# Editing a minibinder against a bacterial CopC domain-containing protein

The target is a bacterial CopC domain-containing protein.

Target sequence: MQFMRMTGQALSIGLILSVLSVQALGHSALKGSFPAKGSELNVRPDTISLEFNGPVRLVKFELTVGGNKISTDFLAAAEPLGSYEISVGESSIGQFEADFSIIGADGHLVRDTLSFSVK

Starting binder sequence: DEEEEEEELEELLLDLLQGQDKKDVLEIYEKFKEIQKNSKDPKKAFKEFLKEYGKENPNVKAIYDYLEKNDQWKNFGKVLHKVVKKLMQ

Predicted starting complex, target first:
């Protein structure tokens, strides 16, 4: 029991970390974006880019500035894609927040937020 | 868990249908009700309807693919009813 319990706890901690690492590599997590998360820009972006760890279906993309909705050209994709380019309809200054949802490779819905500011 | 699966389906339908023309959302809902009432095999009939509808509507295609991948057809009617009520307020 002692050896299995000590081994089990170490394996459980390692397995949790390993499983999280593997899932992040093989699942629909945001790999990168432009603008980068938490960045501050001096130039208003015309386009927001999302890069994912693999093919995902982007099913929602809602953009706000200071809590006010900003129009985009987002349309749900017919097929899963590894990256998305979304045009921003209005130029604005302030705190941008993009709330988006994807269907990942495992078929489940995942929600996330991209935030950045424009001076 | 069944409640978590229904909640995820509800969120998906809200995300995909909130931007659709309300007329189109109502058409899907009314067709679902018609098929449930009139078809000898409602599940098969509605699957075929939604598949055909999805050929020209990427949001509906995404719904169809999700329902098949996650075997959520059994929950669709209940969740769709709830979503339509929210969207038509």
């Amino acid at each position: 029991m002692q050896f299995m319990r000590m081994t089990g706890q170490a394996l459980s901690i390692g397995l949790i970390l390993s499983v999280l690492s593997v899932q992040a590599l093989g699942h629909s997590a945001l790999k990168g974006s432009f603008p980068a998360k938490g960045s501050e820009l001096n130039v208003r972006p015309d386009t927001i880019s999302l890069e994912f760890n693999g093919p995902v279906r982007l099913v929602k993309f809602e953009l706000t500035v200071g809590g006010n909705k900003i129009s985009t050209d987002f349309l749900a994709a017919a097929e899963p894609l590894g990256s998305y380019e979304i045009s921003v309809g209005e130029s604005s200054i302030g705190q941008f927040e993009a709330d988006f949802s994807i269907i990942g490779a495992d078929g489940h819905l995942v929600r996330d937020t991209l935030s950045f500011s424009v001076k | 868990d069944e409640e978590e699966e229904e909640e995820e389906l509800e969120e998906l339908l809200l995300d995909l249908l909130q931007g659709q023309d309300k007329k189109d959302v109502l058409e899907i809902y009314e067709k679902f009700k018609e098929i449930q009432k009139n078809s000898k095999d409602p599940k098969k009939a509605f699957k075929e309807f939604l598949k055909e509808y999805g050929k020209e509507n990427p949001n509906v295609k995404a719904i169809y693919d999700y329902l098949e991948k996650n075997d959520q057809w059994k929950n669709f009617g209940k969740v769709l009813h709830k979503v339509v009520k929210k969207l038509m307020q």

All structures and outcomes described here are model predictions, not experimental measurements.

## Design 1: Q20→M

The edit Q20→M gives a predicted gain over the starting binder. Position 20 lies in a binder loop, and neither glutamine nor methionine keeps a steady hold on the target, so the contacts do not explain the gain. This design becomes the reference, the best so far, on which the next edits are made.

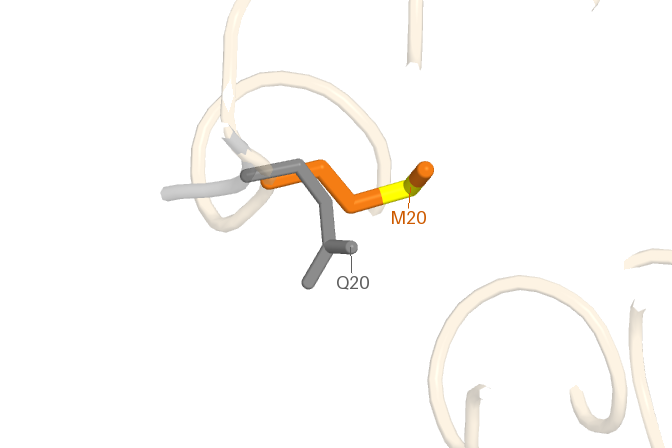
Q20→M, with the old side chain gray and the new one orange; target residues, blue in close-ups, are too distant to appear here. In every panel, a dashed line is a polar contact in that particular model; only those that persist from model to model count as bonds in the text.

## Design 2: P58→L and K61→E

Together, P58→L and K61→E in binder helix 4 cause a large predicted loss. P58 rests against target A76, whereas leucine meets target A78. E61 replaces a like-charge approach to target R57 with a salt bridge, but gives up the lysine's bridge to target E79. Either edit could be responsible, and neither is kept.

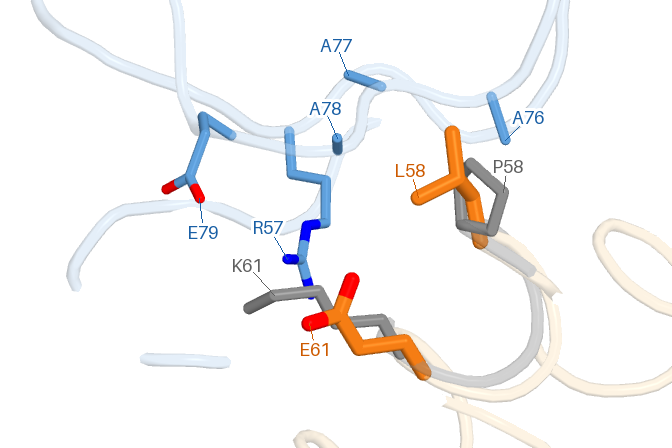
P58→L and K61→E beside target R57, A76, A78 and E79.

## Design 3: L14→E and G19→M

With L14→E and G19→M in helix 1, predicted binding is stronger. Neither original residue has a steady target contact. Now E14 forms a salt bridge with target R111, and M19 lies against target K60 and F74. Binder E11 also gains a bridge to R111, and binder D15 settles against target S101. Both charge pairing and added nonpolar contact plausibly help, and the pair enters the reference.

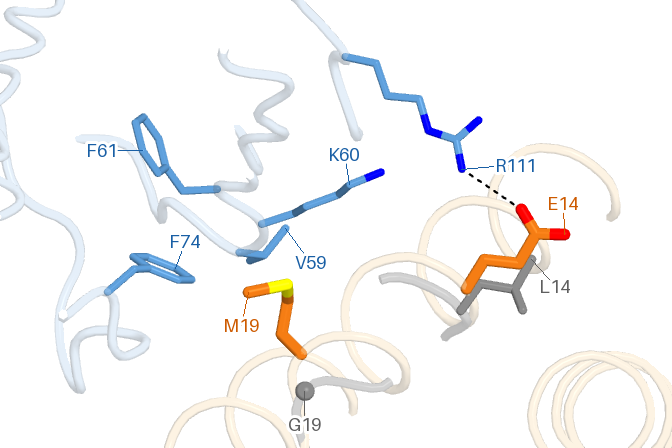
L14→E and G19→M with target K60, F74 and R111.

## Design 4: E8→V

The helix 1 edit E8→V ranks far lower than the reference. Glutamate hydrogen-bonds to target H108 and lies along H108 and L109, while the short, nonpolar valine makes no lasting contact. Binder E11 also loses its bridge to target R111, and binder K69 and N70 let go of target G107. This suggests that E8 helps seat both contacting helices, and it stays.

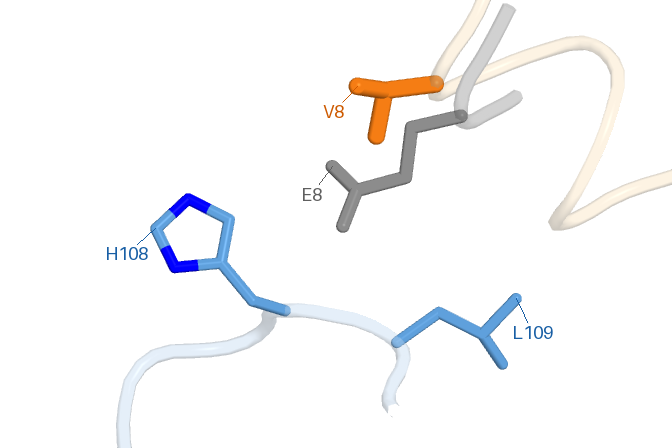
E8→V next to target H108 and L109.

## Design 5: P58→W and K61→N

Combining P58→W and K61→N is predicted to be very harmful. In helix 4, tryptophan contacts target A78 in place of A76, and asparagine hydrogen-bonds to target R57. As in design 2, an apparently better partner for R57 comes with the loss of P58. The compact proline may suit this alanine-rich target loop, though neither design isolates it. The reference stands.

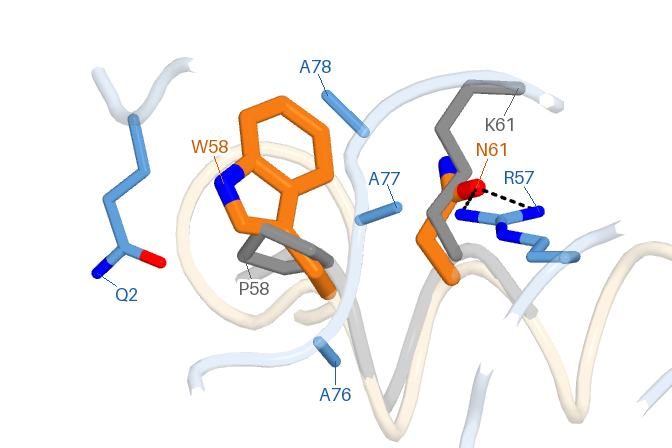
P58→W and K61→N near target R57, A76, A77 and A78.

## Design 6: A62→R and N70→R

A much weaker binder is expected from A62→R and N70→R, both in helix 4. In the reference, A62 sits against target R57, and N70 hydrogen-bonds to the backbone of target G107. The variant cannot be placed reliably, so its contacts are unknown. Crowding and repulsion between binder R62 and target R57 are one possible cause. Both edits are dropped.

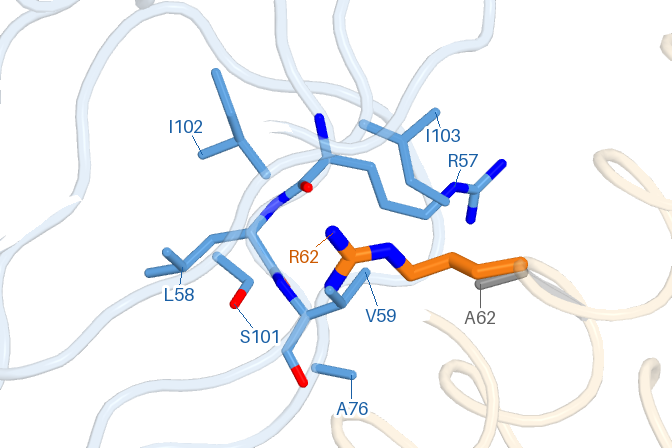
A62→R, with the variant overlaid on the reference pose, among target R57, V59, A76 and I103.

## Design 7: L16→V and N59→P

The edits L16→V and N59→P bring a large predicted gain. In helix 1, valine keeps the leucine's contact with target V59. In helix 4, N59 only grazes target V59 and A76, whereas proline packs against A76. Binder Y66 also gains contact with target I103.

Compact nonpolar residues may let the helices sit more snugly, and proline may stiffen the local backbone. The two contributions cannot be separated, and both edits join the reference.

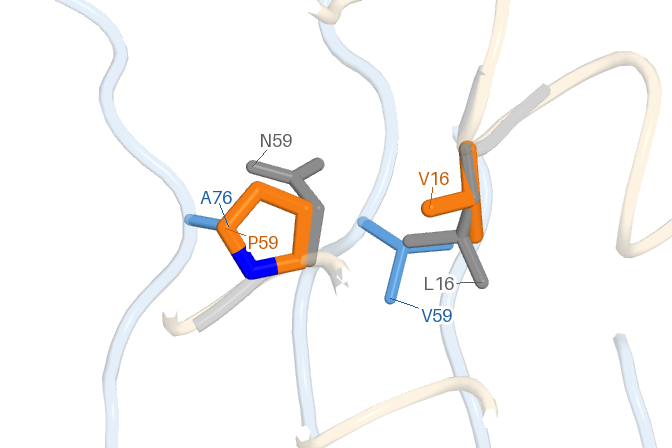
L16→V and N59→P with target V59 and A76.

## Design 8: V16→T and M19→N

Predicted binding is weaker after V16→T and M19→N in helix 1. Threonine still meets target V59, but brings a hydroxyl to a nonpolar contact. Asparagine gives up the methionine's packing against target K60 and F74 and merely brushes V59, K60 and E62. Binder Y66 also leaves target I103. This patch seems to prefer nonpolar side chains, and V16 and M19 remain.

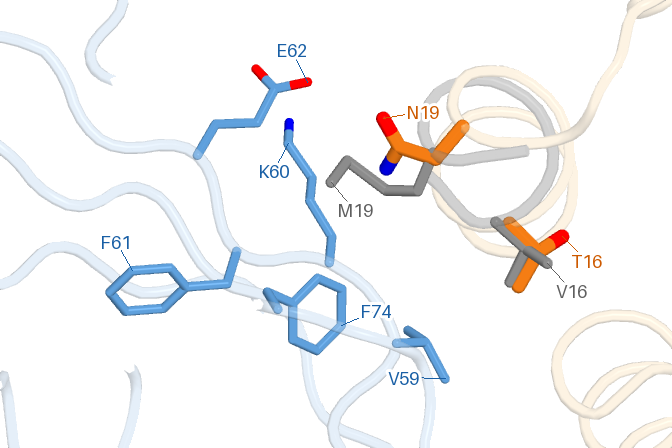
V16→T and M19→N beside target V59, K60, E62 and F74.

## Design 9: D15→E and K69→E

The design carrying D15→E and K69→E ranks far lower and is set aside. In helix 1, E15 retains the aspartate's salt bridges to target K60 and R111 and its hydrogen bond to S101, and also reaches target L109. In helix 4, K69 lies against target D106 and G107, but glutamate hardly reaches G107. Binder E8 and L12 lose their packing with L109, and binder E11 its backbone hydrogen bond with R111. This pair alone cannot show which edit does the damage.

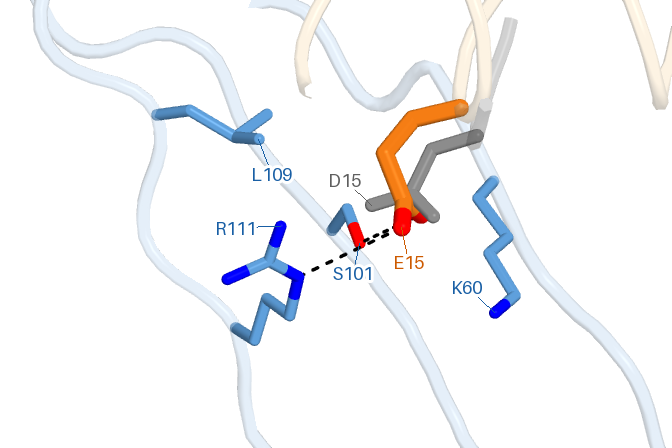
D15→E among target K60, S101, L109 and R111.

## Design 10: D15→E

On its own, D15→E produces a large predicted loss. Glutamate keeps the same target partners, K60, S101 and R111, yet binder E8, L12 and E11 lose the same contacts as in design 9. The extra methylene probably displaces helix 1 in order to keep those partners. A conservative edit can therefore preserve its own contacts while disturbing its neighbours'. D15 is retained.

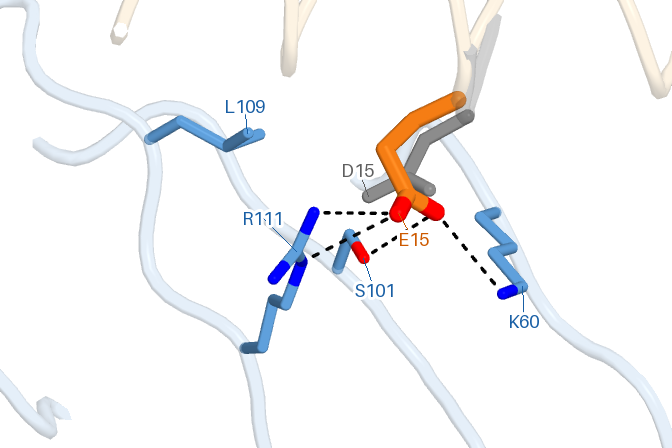
D15→E as a single edit, with target K60, S101, L109 and R111.

## Design 11: D71→G and K78→M

The pair D71→G and K78→M is predicted to be harmless, ranking about level with the reference. Binder position 71 is in a loop and 78 is in helix 5. Neither engages the target steadily before or after, which fits the lack of effect. The edits are not carried forward.

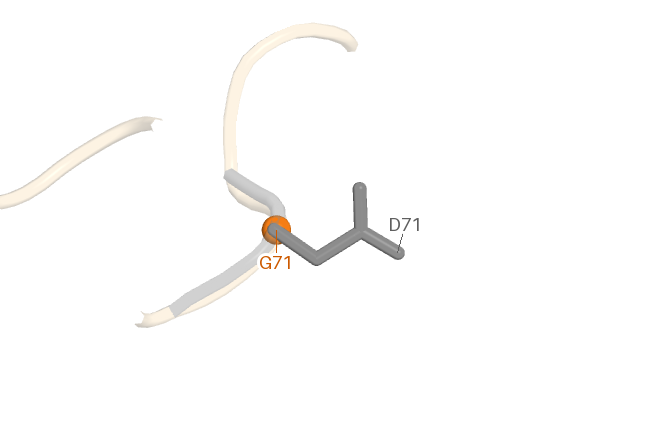
D71→G, with no target residue near enough to be drawn.

## Design 12: E11→D and M19→N

Making E11→D and M19→N in helix 1 leads to a predicted loss. Aspartate reproduces the glutamate's salt bridge, packing and backbone hydrogen bond with target R111. Asparagine again trades packing against target K60 and F74 for glancing contacts. M19→N, shared with design 8, is the likelier cause, although it is not tested alone. The reference is unchanged.

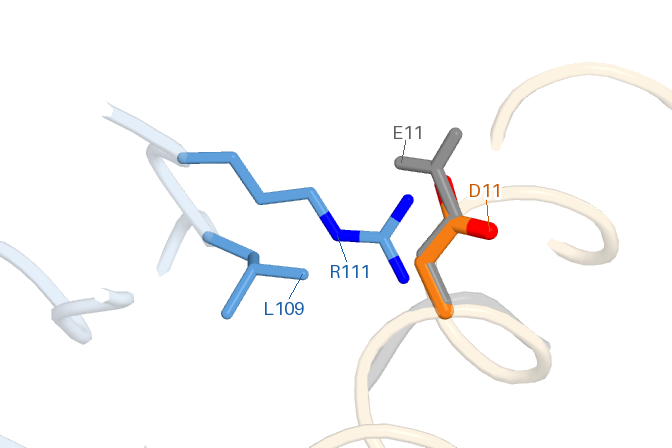
E11→D beside target L109 and R111.

## Design 13: E8→P

With E8→P, predicted binding is much weaker. Proline keeps none of the glutamate's contacts with target H108 and L109. Binder L12 also loses target L109, and binder Y66 loses target I103. Proline may distort helix 1, but valine fares badly here too, so the missing glutamate is the simpler explanation. E8 stays.

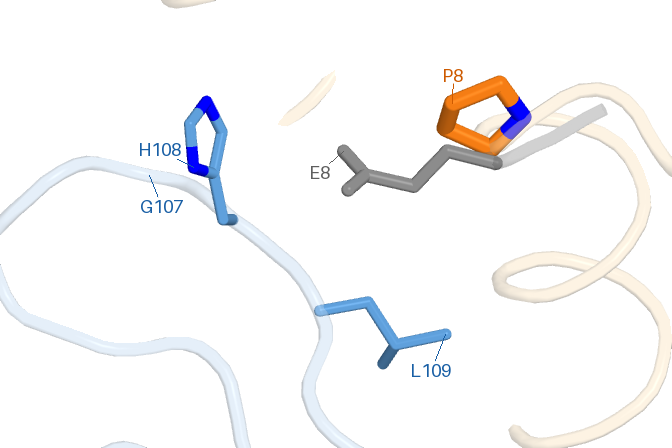
E8→P near target G107, H108 and L109.

## Design 14: E8→D and Y66→F

The combination of E8→D and Y66→F ranks lower than the reference. Aspartate keeps the charge but only skims target H108, without the hydrogen bond. In helix 4, phenylalanine loses the tyrosine's contact with target I103 and just grazes G107. Binder L12 also parts from target L109. Reach may matter as well as charge at position 8, though the lost tyrosine hydroxyl could contribute. Neither edit is adopted.

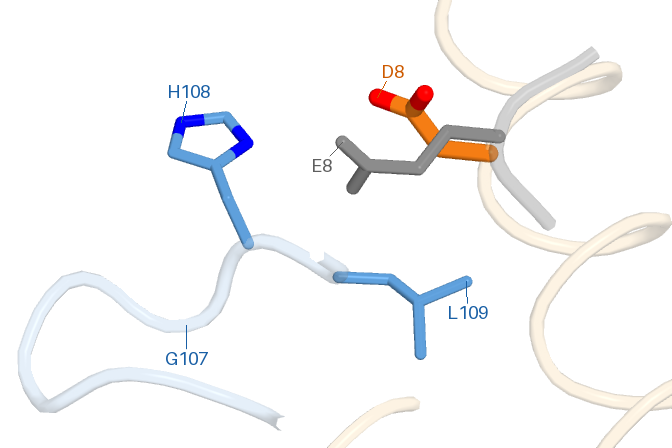
E8→D with target G107, H108 and L109.

## Design 15: E8→G and V16→F

A large predicted loss follows E8→G and V16→F in helix 1. No dependable bound arrangement emerges, so only the old contacts offer clues. Glycine removes the side chain that holds target H108 and L109, and phenylalanine may be too bulky where valine meets target V59. Since other edits at position 8 are damaging alone, the cost of F16 remains uncertain. Both are discarded.

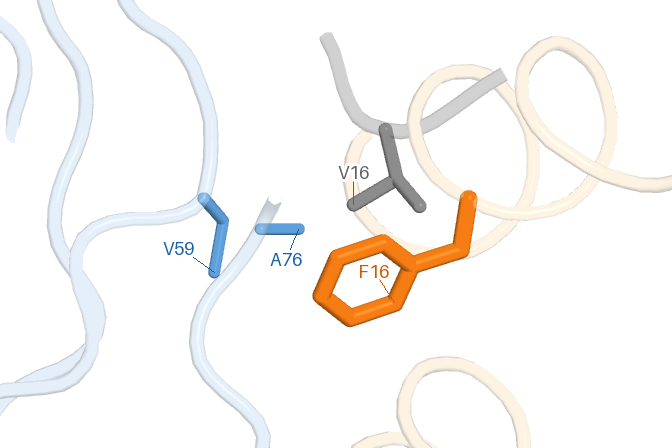
V16→F beside target V59 and A76.

## Design 16: E11→L

The helix 1 edit E11→L leaves predicted binding about the same. Leucine still lies against target R111, but lacks the glutamate's salt bridge and backbone hydrogen bond. With binder E14 and D15 also available to pair with that arginine, packing may be enough at position 11. The reference keeps E11.

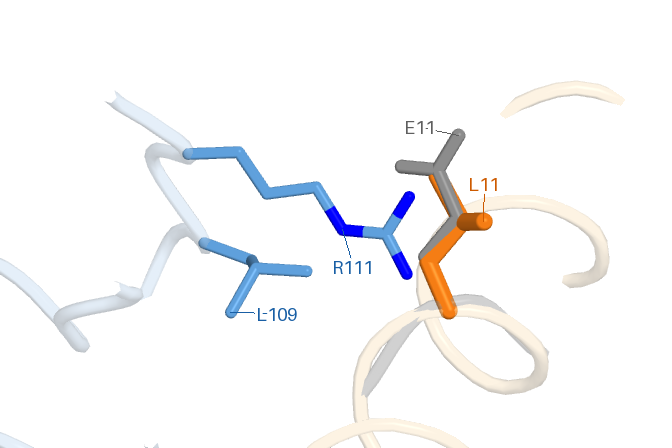
E11→L next to target L109 and R111.

## Design 17: E8→F and P58→M

With E8→F and P58→M, the design is expected to be a far weaker binder. In the reference, E8 holds target H108 and L109, and P58 nestles against target A76, A77 and A78. The variant's placement is too uncertain to assign new contacts. Disturbing helices 1 and 4 at once plausibly explains the loss, and neither edit is kept.

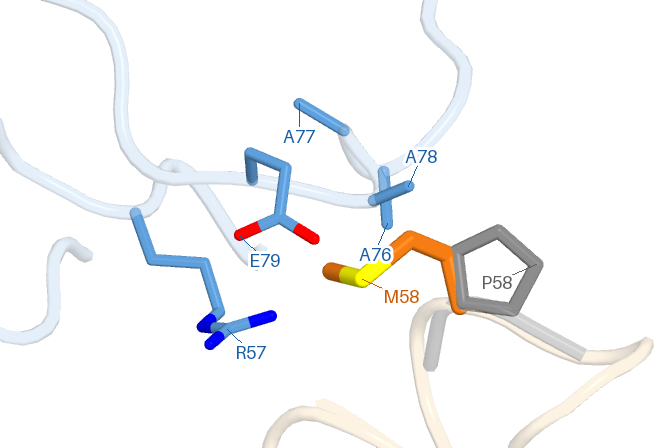
P58→M, with the variant overlaid on the reference pose, near target A76, A77 and A78.

## Design 18: V16→I and K61→R

Introducing V16→I and K61→R gives no clear predicted gain or loss. Isoleucine preserves the contact with target V59. Arginine hydrogen-bonds to the backbone of target A78, where lysine sat near the like charge of target R57, while binder Y66 loses its packing with target I103. These changes may be minor or may cancel. The reference stays as it is.

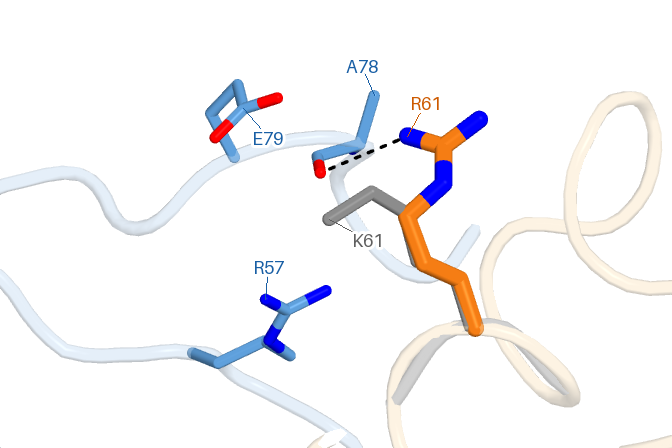
K61→R with target R57, A78 and E79.

## Design 19: Q18→E and Y66→D

The edits Q18→E and Y66→D are predicted to be very harmful together. In helix 1, Q18 hydrogen-bonds to target E62; glutamate gains a salt bridge to target K60 but puts a negative charge beside E62. In helix 4, aspartate scarcely reaches target I103 and G107, replacing the tyrosine's packing against I103. Binder E8 loses its packing with target H108 and L109, and binder E11 its backbone hydrogen bond with target R111. Repulsion and lost aromatic bulk could both contribute, and the pair is rejected.

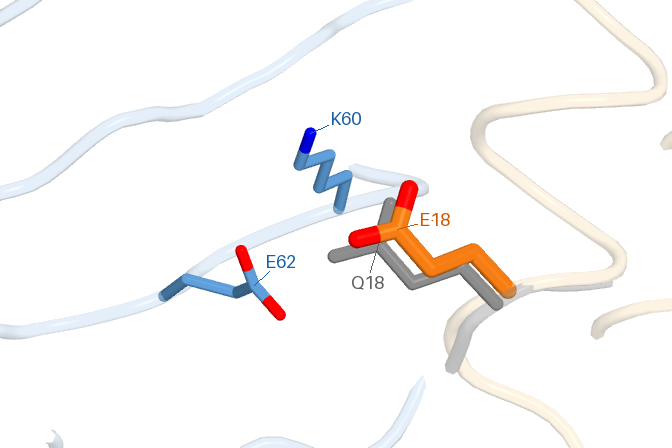
Q18→E beside target K60 and E62.

## The final design

The best design overall is design 7, which carries L14→E, L16→V, G19→M, Q20→M and N59→P. It ranks far higher than the starting binder, and its interface is predicted with confidence.

Final binder sequence: DEEEEEEELEELLEDVLQMMDKKDVLEIYEKFKEIQKNSKDPKKAFKEFLKEYGKENPPVKAIYDYLEKNDQWKNFGKVLHKVVKKLMQ

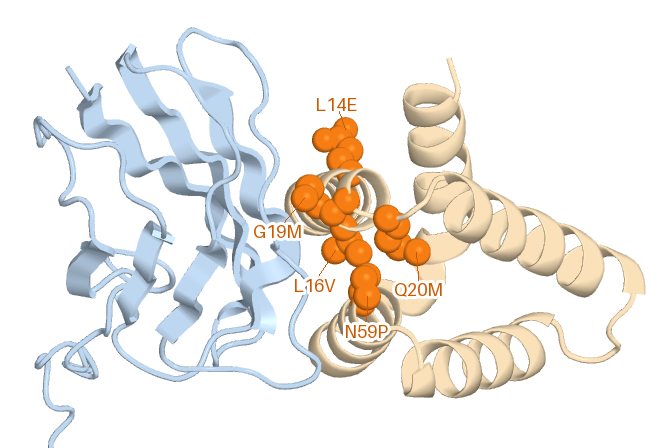
The final complex, with the target pale blue, the binder pale orange and the side chains that differ from the start as orange spheres.

## What this target wants from a binder

The predictions favor an interface carried by binder helices 1 and 4. On helix 1, the clearest requirements are acids of a particular length: glutamate at 8 for target H108 and L109, and aspartate at 15 for target K60, S101 and R111. Binder E14 adds charge pairing with R111, while position 11 tolerates leucine. The favored nonpolar residues are L12 against target I103 and L109, valine or perhaps isoleucine at 16 against target V59, and M19 against target K60 and F74. Binder Q18 offers target E62 a neutral partner.

On helix 4, the evidence comes from paired edits and is less direct. The predictions favor prolines at 58 and 59 against the target's alanine-rich loop, a small residue at 62 beside target R57, and tyrosine at 66 near target I103. Binder K69 and N70 meet the target around G107, and the unedited D65 forms a salt bridge with target R57.

The predictions argue against replacing binder E8 or lengthening D15 and, more tentatively, against asparagine at 19, bulk at 58 or 62, and an acid at 66. A new salt bridge does not guarantee a predicted gain, so each edit is best judged by what happens across the whole interface.